The target is the sulfur reduction protein DsrE from Pseudomonadota.

Target sequence: MRLCLLINPTDHWQHAVKYAHQLAMATEDKHQLIGVFFYGTAANIITDSQEQSKWQSLAKTPLYICRTMMDDFKLSDESLEQAFTVIGMAPWIGLMEQADRIVEII

Starting nanobody, numbered sequentially along the chain: QVQLQESGGGLVQPGGSLRLSCAASGSDLDFYYEGWYRQPPGKQREWVATILRGGFTDYADSVKGRFAISRDNAKNTVYLQMNDLKPEDTAVYYCNAKYGSTVSWGQGTQVTVSS

Predicted starting complex, target first:
């Protein structure tokens, strides 16, 4: 089953991102995670090198950060690990159309 | 293990066209992401265009409508068709590709747009 994870926190972004990471670790070997999208305040993962390192252990999972959120929050990708990819909404919507399931984590 | 080689750069007059190629070789060429970047003289490298597995594309605002990214899966090659070139498009163009947590970059190809 092809899955997309959309991380769109409504409260503390760290809680949503940490829960999403546990979910991704539990599903990566059973399903194909075709993308994880760090949307809204989840884009702040770019400022947390420890959390980025945890996510890099998901060797098969593409990791995407929303370009619009980076622009809106004036976030620099200077310290962003290369495993993370900044993309826009258009290619992300395309990935969601290819997914069998979309799981939003709030 | 993966090598990327850009080609197709050169000198062109304003309004002209070029097609850049990024040929991949090695093992495990099942990329989920390929991108074109450019580094103008004296400036930092900037994103130009993206193509994802599945063929979904996106472009920087400065090149929308003039540039088109595409992929030939049989040749493991990504192209950047550049039309209506302007002096500000002058840069070294780099491609990259991502598979798993690994990133590969090409060596770059020079594009110069000048009278």

All structures and binding outcomes here are computed predictions, not measurements.

## Step 1: Y32F and T102E

The binder's Tyr32, in CDR1, rests against target Pro62 and Tyr64, while Thr102, in CDR3, makes no lasting contact. With Y32F and T102E, the variant outperforms the starting nanobody in silico and becomes the working design.

Phe32 keeps the same partners, so these contacts seem not to need the hydroxyl. Glu102 stays clear of the target, and binder Asp58 loses a salt bridge to target Arg67. The contacts do not explain the gain.

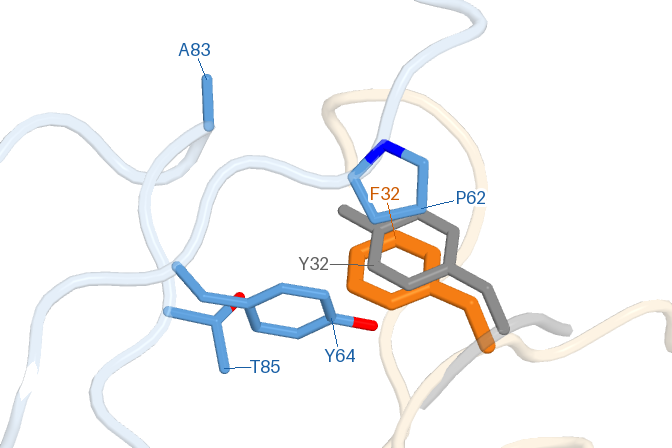
Y32F beside target Pro62 and Tyr64, with the old side chain gray, the new one orange and target residues blue. These views use one predicted model apiece and draw its polar contacts as dashes; the text goes by what most predictions agree on, which may be fewer bonds.

## Step 2: Y33D and D58P

Y33D replaces a CDR1 ring lying against Thr85 and Ile87 on a target strand. D58P replaces a CDR2 aspartate that touches target Pro91. The pair underperforms by a wide margin in silico, with no reliable binding geometry. Aspartate probably covers the strand poorly, and proline may distort the binder's backbone.

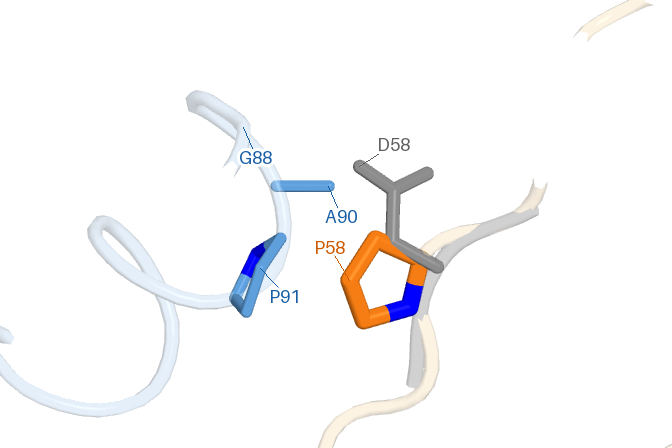
D58P near target Gly88, Ala90 and Pro91, overlaid on the earlier pose.

## Step 3: T57H and K98F

The edits are T57H, at a CDR2 residue that grazes target Pro91, and K98F, in CDR3. Binder Lys98 lies along target Thr85 and hydrogen-bonds to it and to the backbone of Phe84. In silico, the variant underperforms heavily.

The nanobody adopts another pose, with Phe98 against target Met96 and Ile102 and His57 making no consistent contact. A phenyl ring cannot donate the lysine's hydrogen bonds, which may be why the original placement is lost.

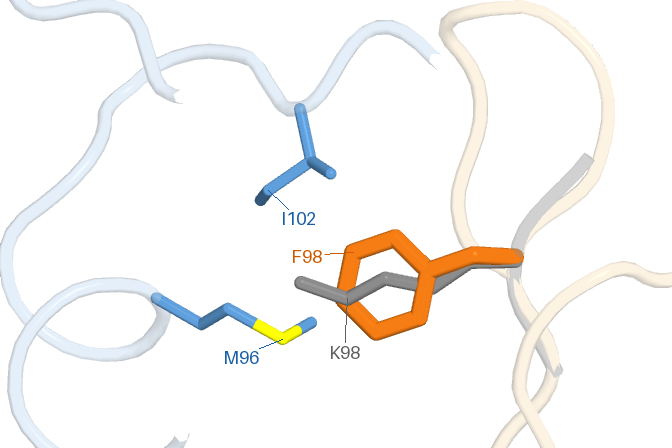
K98F with target Met96 and Ile102, the old binder overlaid on the new pose.

## Step 4: D58I and K98G

D58I puts a branched hydrocarbon in place of the aspartate beside target Pro91, and K98G removes the side chain bonded to target Phe84 and Thr85. The result greatly underperforms the working design in silico and has no dependable placement. Losing the lysine's bonds is a plausible cause, though Ile58 may contribute.

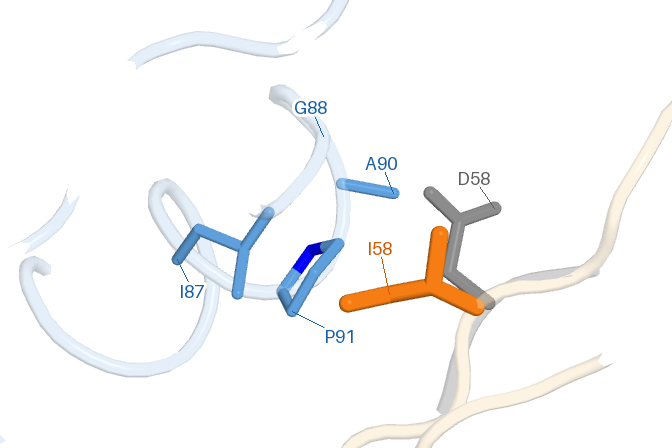
D58I near target Ile87 and Pro91, superimposed on the earlier pose.

## Step 5: Y33R and G100P

Binder Tyr33 covers target Thr85 and Ile87, and Gly100, in CDR3, brushes Ala59 in a target loop. Y33R with G100P underperforms sharply in silico, and how it would dock is uncertain. Arginine offers a flexible, charged chain where a broad ring lay, while proline restricts a formerly pliable backbone. Either could be responsible.

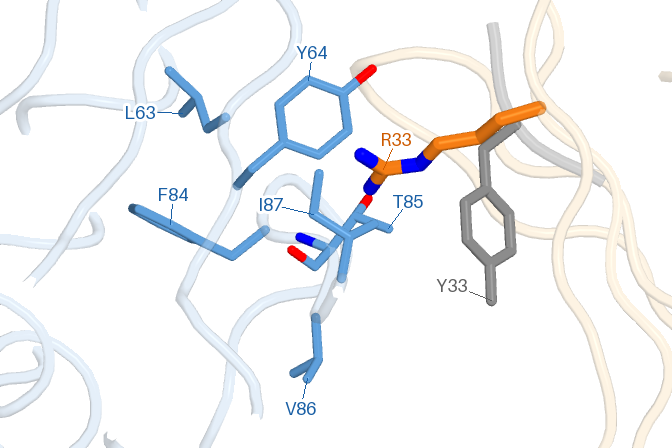
Y33R near target Tyr64, Thr85 and Ile87, overlaid on the earlier pose.

## Step 6: F56Y and V103P

F56Y adds a hydroxyl to the CDR2 ring that sits against Pro91, Gly94, Leu95 and Gln98 on a target helix. V103P alters a CDR3 residue resting on target Gln82. Together they underperform severely in silico, leaving no trustworthy complex. The hydroxyl may be hard to accommodate on this largely nonpolar patch, or proline may disturb the base of CDR3.

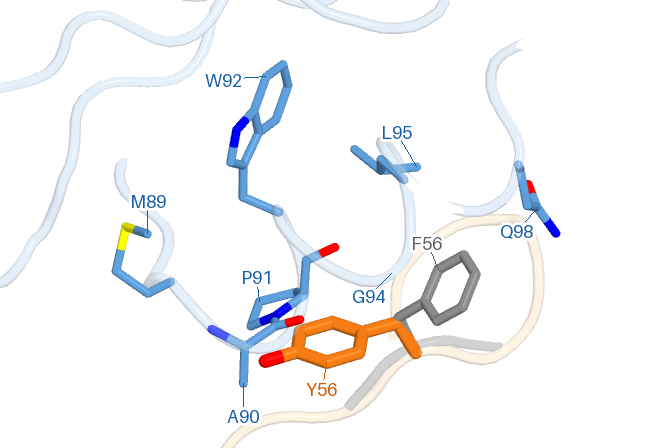
F56Y beside target Pro91, Gly94, Leu95 and Gln98, placed in the earlier pose.

## Step 7: G100S and S101G

G100S and S101G swap neighboring CDR3 residues. Both lightly touch target Ala59, and Ser101 also skims Gln82 and Ala83. The swap performs on a par with the working design in silico and is not kept.

Ser100 still grazes Ala59, and Gly101 grazes Ala59 and Gln82. Exchanging small residues at such light contacts probably changes little.

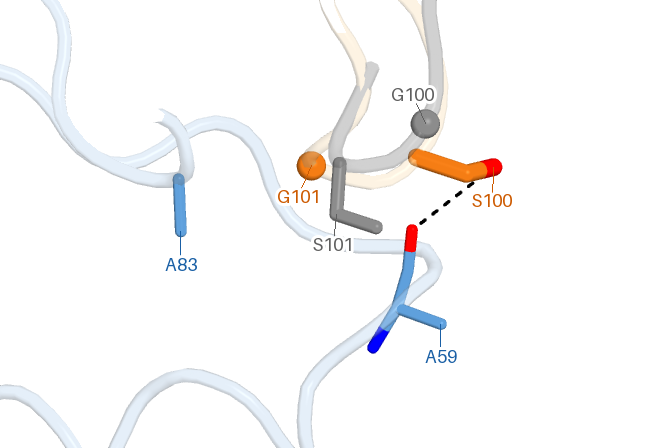
G100S and S101G near target Ala59 and Ala83.

## Step 8: T50D and G100D

T50D and G100D introduce acidic side chains. Binder Thr50, in CDR2, only just reaches target Arg67, and Gly100 only just reaches Ala59. This variant outperforms the working design in silico, and both edits are carried forward.

Asp50 forms a salt bridge with Arg67, and binder Asp58 regains its own bridge to that arginine. Asp100 lies lightly against target Ala59 and Lys60. Carboxylates gathered around the positively charged Arg67 are the likeliest explanation, although neither edit is tested alone.

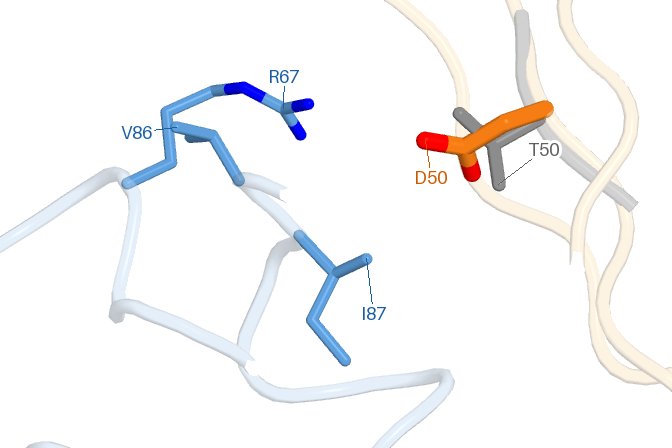
T50D with target Arg67, Val86 and Ile87.

## Step 9: L52F and K98F

Binder Leu52, in CDR2, nestles among target Ile87, Pro91 and Leu95, while Lys98 bonds to target Phe84 and Thr85. Combining L52F and K98F gives a variant that underperforms badly in silico and finds no convincing pose. Phe52 may crowd its hydrophobic niche, but K98F also accompanies the loss in step 3, so the missing lysine could be enough.

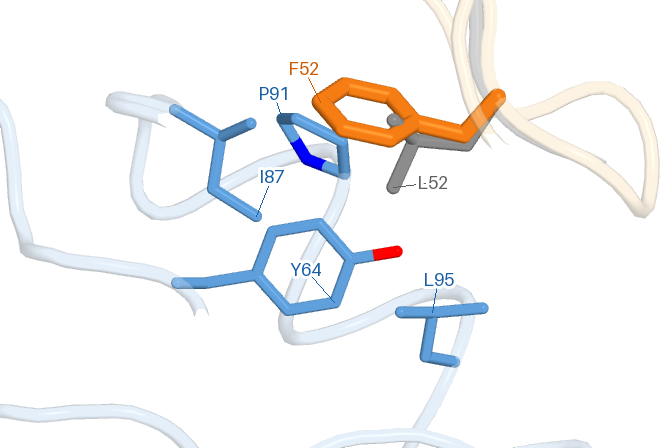
L52F among target Tyr64, Ile87, Pro91 and Leu95, overlaid on the earlier pose.

## Step 10: Y33M and T57V

Y33M trades the ring over target Thr85 and Ile87 for a flexible, nonpolar chain. T57V removes a hydroxyl from a residue in faint contact with target Ala90 and Pro91. In silico the pair underperforms by a long way, and its placement is unresolved. Since position 57 is peripheral, the tyrosine is the stronger suspect, and hydrophobicity alone may not replace its flat shape.

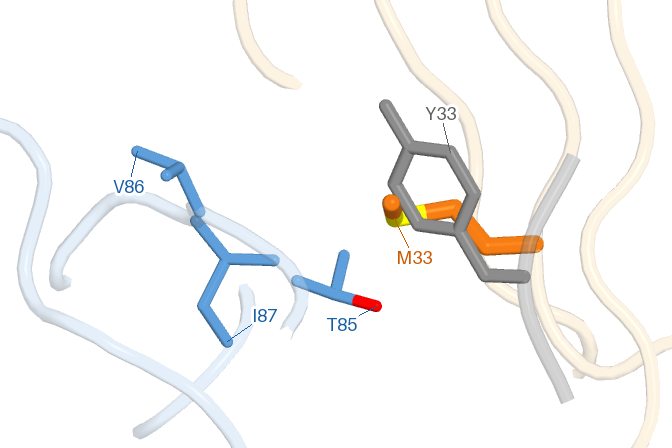
Y33M beside target Thr85, Val86 and Ile87.

## Step 11: D58L and D100I

D58L and D100I turn acids into hydrocarbons. Binder Asp58 pairs with target Arg67 and touches Pro91, and Asp100 skims target Ala59 and Lys60. The variant strongly underperforms in silico, with no well-defined complex. Leucine resembles aspartate in shape but cannot form its salt bridge, and the branched Ile100 may also constrain the loop.

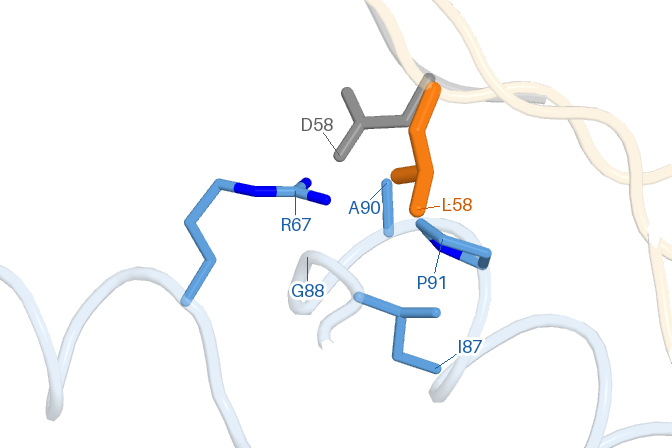
D58L near target Arg67 and Pro91, superimposed on the earlier pose.

## Step 12: F32Y and S101G

F32Y restores the hydroxyl to the ring against target Pro62 and Tyr64. S101G trims a serine that brushes target Ala59, Gln82 and Ala83. The combination outperforms the working design in silico and takes its place.

Tyr32 keeps the same contacts, Gly101 makes a backbone-to-backbone hydrogen bond with Ala59, and binder Leu52 now reaches target Tyr64. Glycine may help the loop settle, yet Ser101 makes that bond in the starting design, and S101G brings no gain alongside G100S in step 7. The benefit may depend on the surrounding residues, and neither edit earns sole credit.

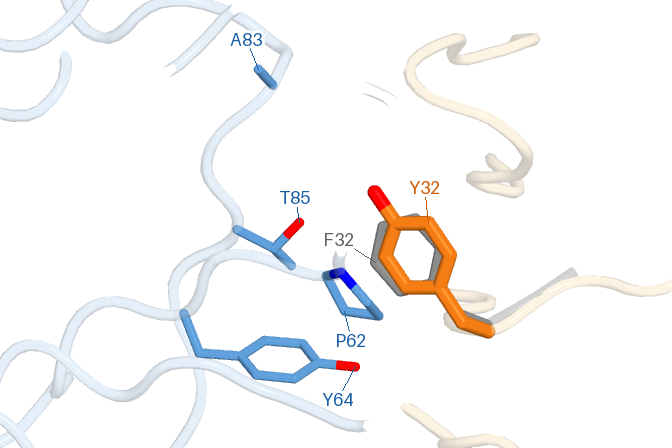
F32Y with target Pro62, Tyr64, Ala83 and Thr85.

## Step 13: G54S and K98W

G54S adds a side chain to a CDR2 glycine that grazes target Gln98. K98W replaces the binder lysine, which now hydrogen-bonds to target Thr85 and the backbones of Gln82 and Phe84. A steep drop follows, as the variant underperforms in silico without a credible pose. A bulky indole is unlikely to reproduce the bonds of lysine's ammonium group, and serine could also strain the CDR2 turn.

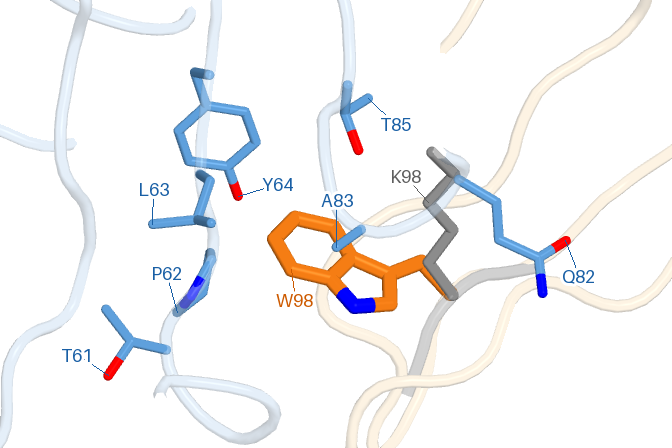
K98W near target Tyr64, Gln82 and Thr85, overlaid on the earlier pose.

## Step 14: Y33Q and G101M

Binder Tyr33 lies over target Thr85 and Ile87, and Gly101 bonds through its backbone to target Ala59. With Y33Q and G101M, the design underperforms drastically in silico, and no clear docking emerges. Glutamine is polar but lacks the ring's surface, and methionine may be too large where the two backbones approach.

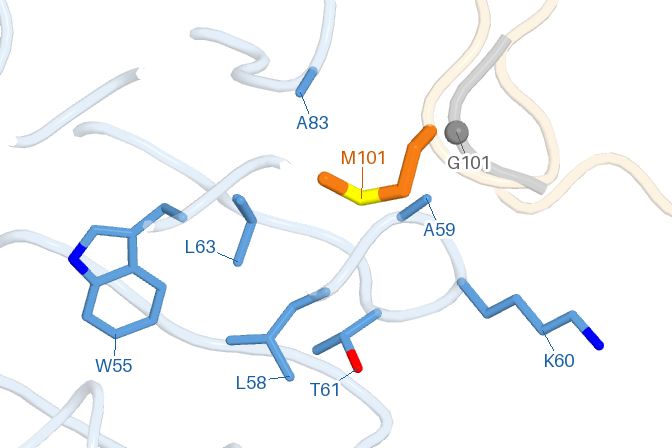
G101M near target Ala59, Lys60 and Ala83, placed in the earlier pose.

## Step 15: G54Y and D58R

G54Y puts a large ring on the glycine near target Gln98, and D58R reverses the charge of an aspartate paired with target Arg67. The edited nanobody underperforms by far in silico and cannot be placed reliably. Arg58 would be expected to repel Arg67, though the loss of glycine's flexibility may matter too.

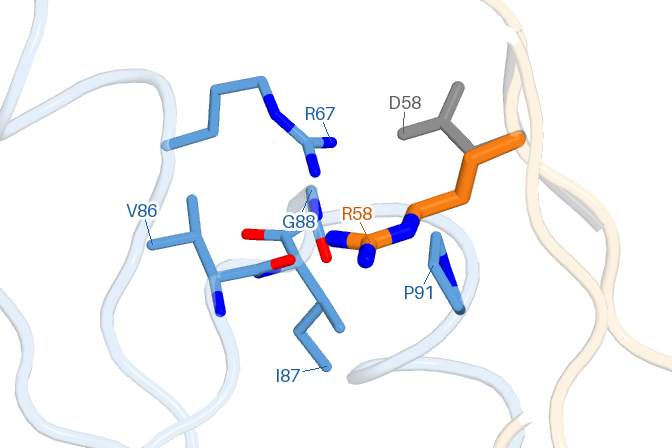
D58R near target Arg67, Ile87 and Pro91, overlaid on the earlier pose.

## Step 16: L52V and D100Y

L52V shortens the leucine that contacts target Tyr64, Ile87, Pro91 and Leu95. D100Y enlarges the residue skimming target Ala59 and Lys60. In silico, the variant roughly matches the working design, which is retained.

Val52 reaches only Pro91 and Leu95, Tyr100 leans on Lys60, and the backbone bond from binder Gly101 to Ala59 disappears. The new contact may offset the losses, or both positions may simply be tolerant. Position 100 evidently need not be acidic.

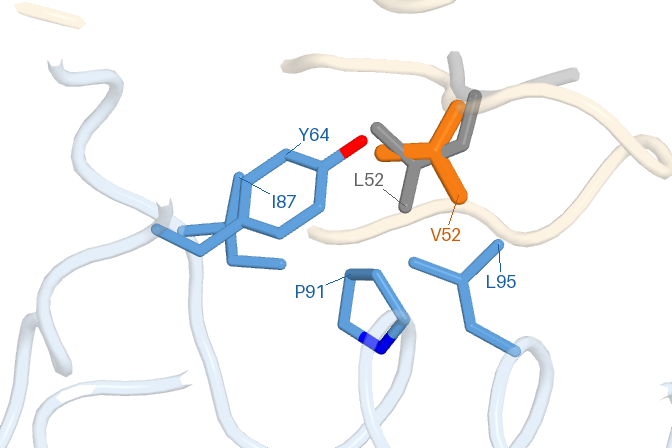
L52V with target Tyr64, Ile87, Pro91 and Leu95.

## Step 17: Y32H and Y33G

Y32H and Y33G change adjacent CDR1 tyrosines, the first against target Pro62 and Tyr64, the second against Thr85 and Ile87. This pair underperforms substantially in silico, with no secure pose. Histidine offers a smaller, more polar ring and glycine offers no side chain, so much of CDR1's contact surface is probably lost.

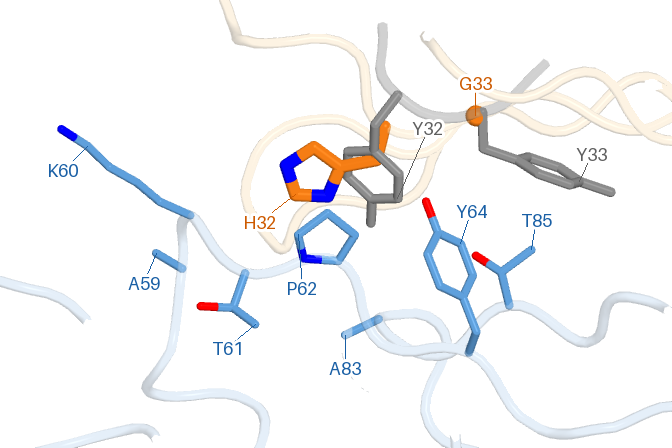
Y32H and Y33G near target Pro62, Tyr64 and Thr85.

## Step 18: K98L and V103S

Binder Lys98 bonds to target Gln82, Phe84 and Thr85, and Val103 rests against Gln82. The variant carrying K98L and V103S underperforms by a large margin in silico, and its binding mode is undetermined. Leucine keeps hydrocarbon bulk but has no side-chain hydrogen-bond donor, while serine likely weakens the contact with Gln82.

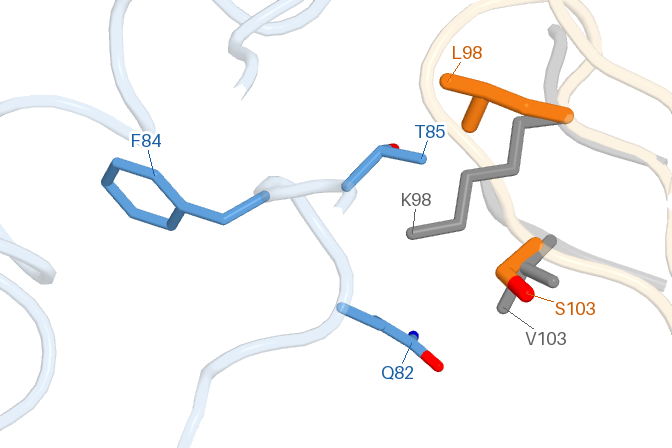
K98L and V103S near target Gln82, Phe84 and Thr85, overlaid on the earlier pose.

## What the predictions favor

The best design overall comes from step 12. It carries T50D, G100D, S101G and T102E, with position 32 back to tyrosine. It far outperforms the starting nanobody in silico, and its interface is predicted with confidence.

Final sequence: QVQLQESGGGLVQPGGSLRLSCAASGSDLDFYYEGWYRQPPGKQREWVADILRGGFTDYADSVKGRFAISRDNAKNTVYLQMNDLKPEDTAVYYCNAKYDGEVSWGQGTQVTVSS

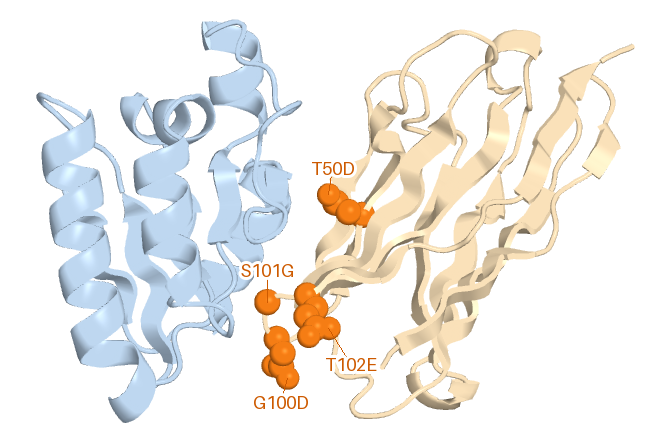
The final complex, with the target pale blue, the binder pale orange and side chains that differ from the start as orange spheres.

On the target strand, the predictions favor binder Tyr33 over Thr85 and Ile87, and Lys98 hydrogen-bonded to Thr85 and the backbones of Gln82 and Phe84. Every variant replacing either residue fares far worse, although each also carries a second edit.

Around target Arg67, they favor acidic side chains at binder positions 50 and 58, with framework Trp47 lying against the arginine. The target helix from Pro91 to Gln98 suits nonpolar partners, namely Phe56 and an aliphatic residue at 52, where leucine reaches more of the target than valine does.

At the edges, target Pro62 and Tyr64 accept tyrosine or phenylalanine at binder position 32. A small residue at 101 allows a backbone bond to target Ala59, and Val103 covers Gln82. Position 100 is more permissive, accepting glycine, serine, aspartate or tyrosine in the combinations tried.

The predictions argue chiefly against removing Tyr33 or Lys98 and against a nonpolar or positive residue at 58. With less certainty, since the edits are paired, they discourage proline at 58, 100 or 103, a bulky residue at 101, and replacing Gly54 or Phe56.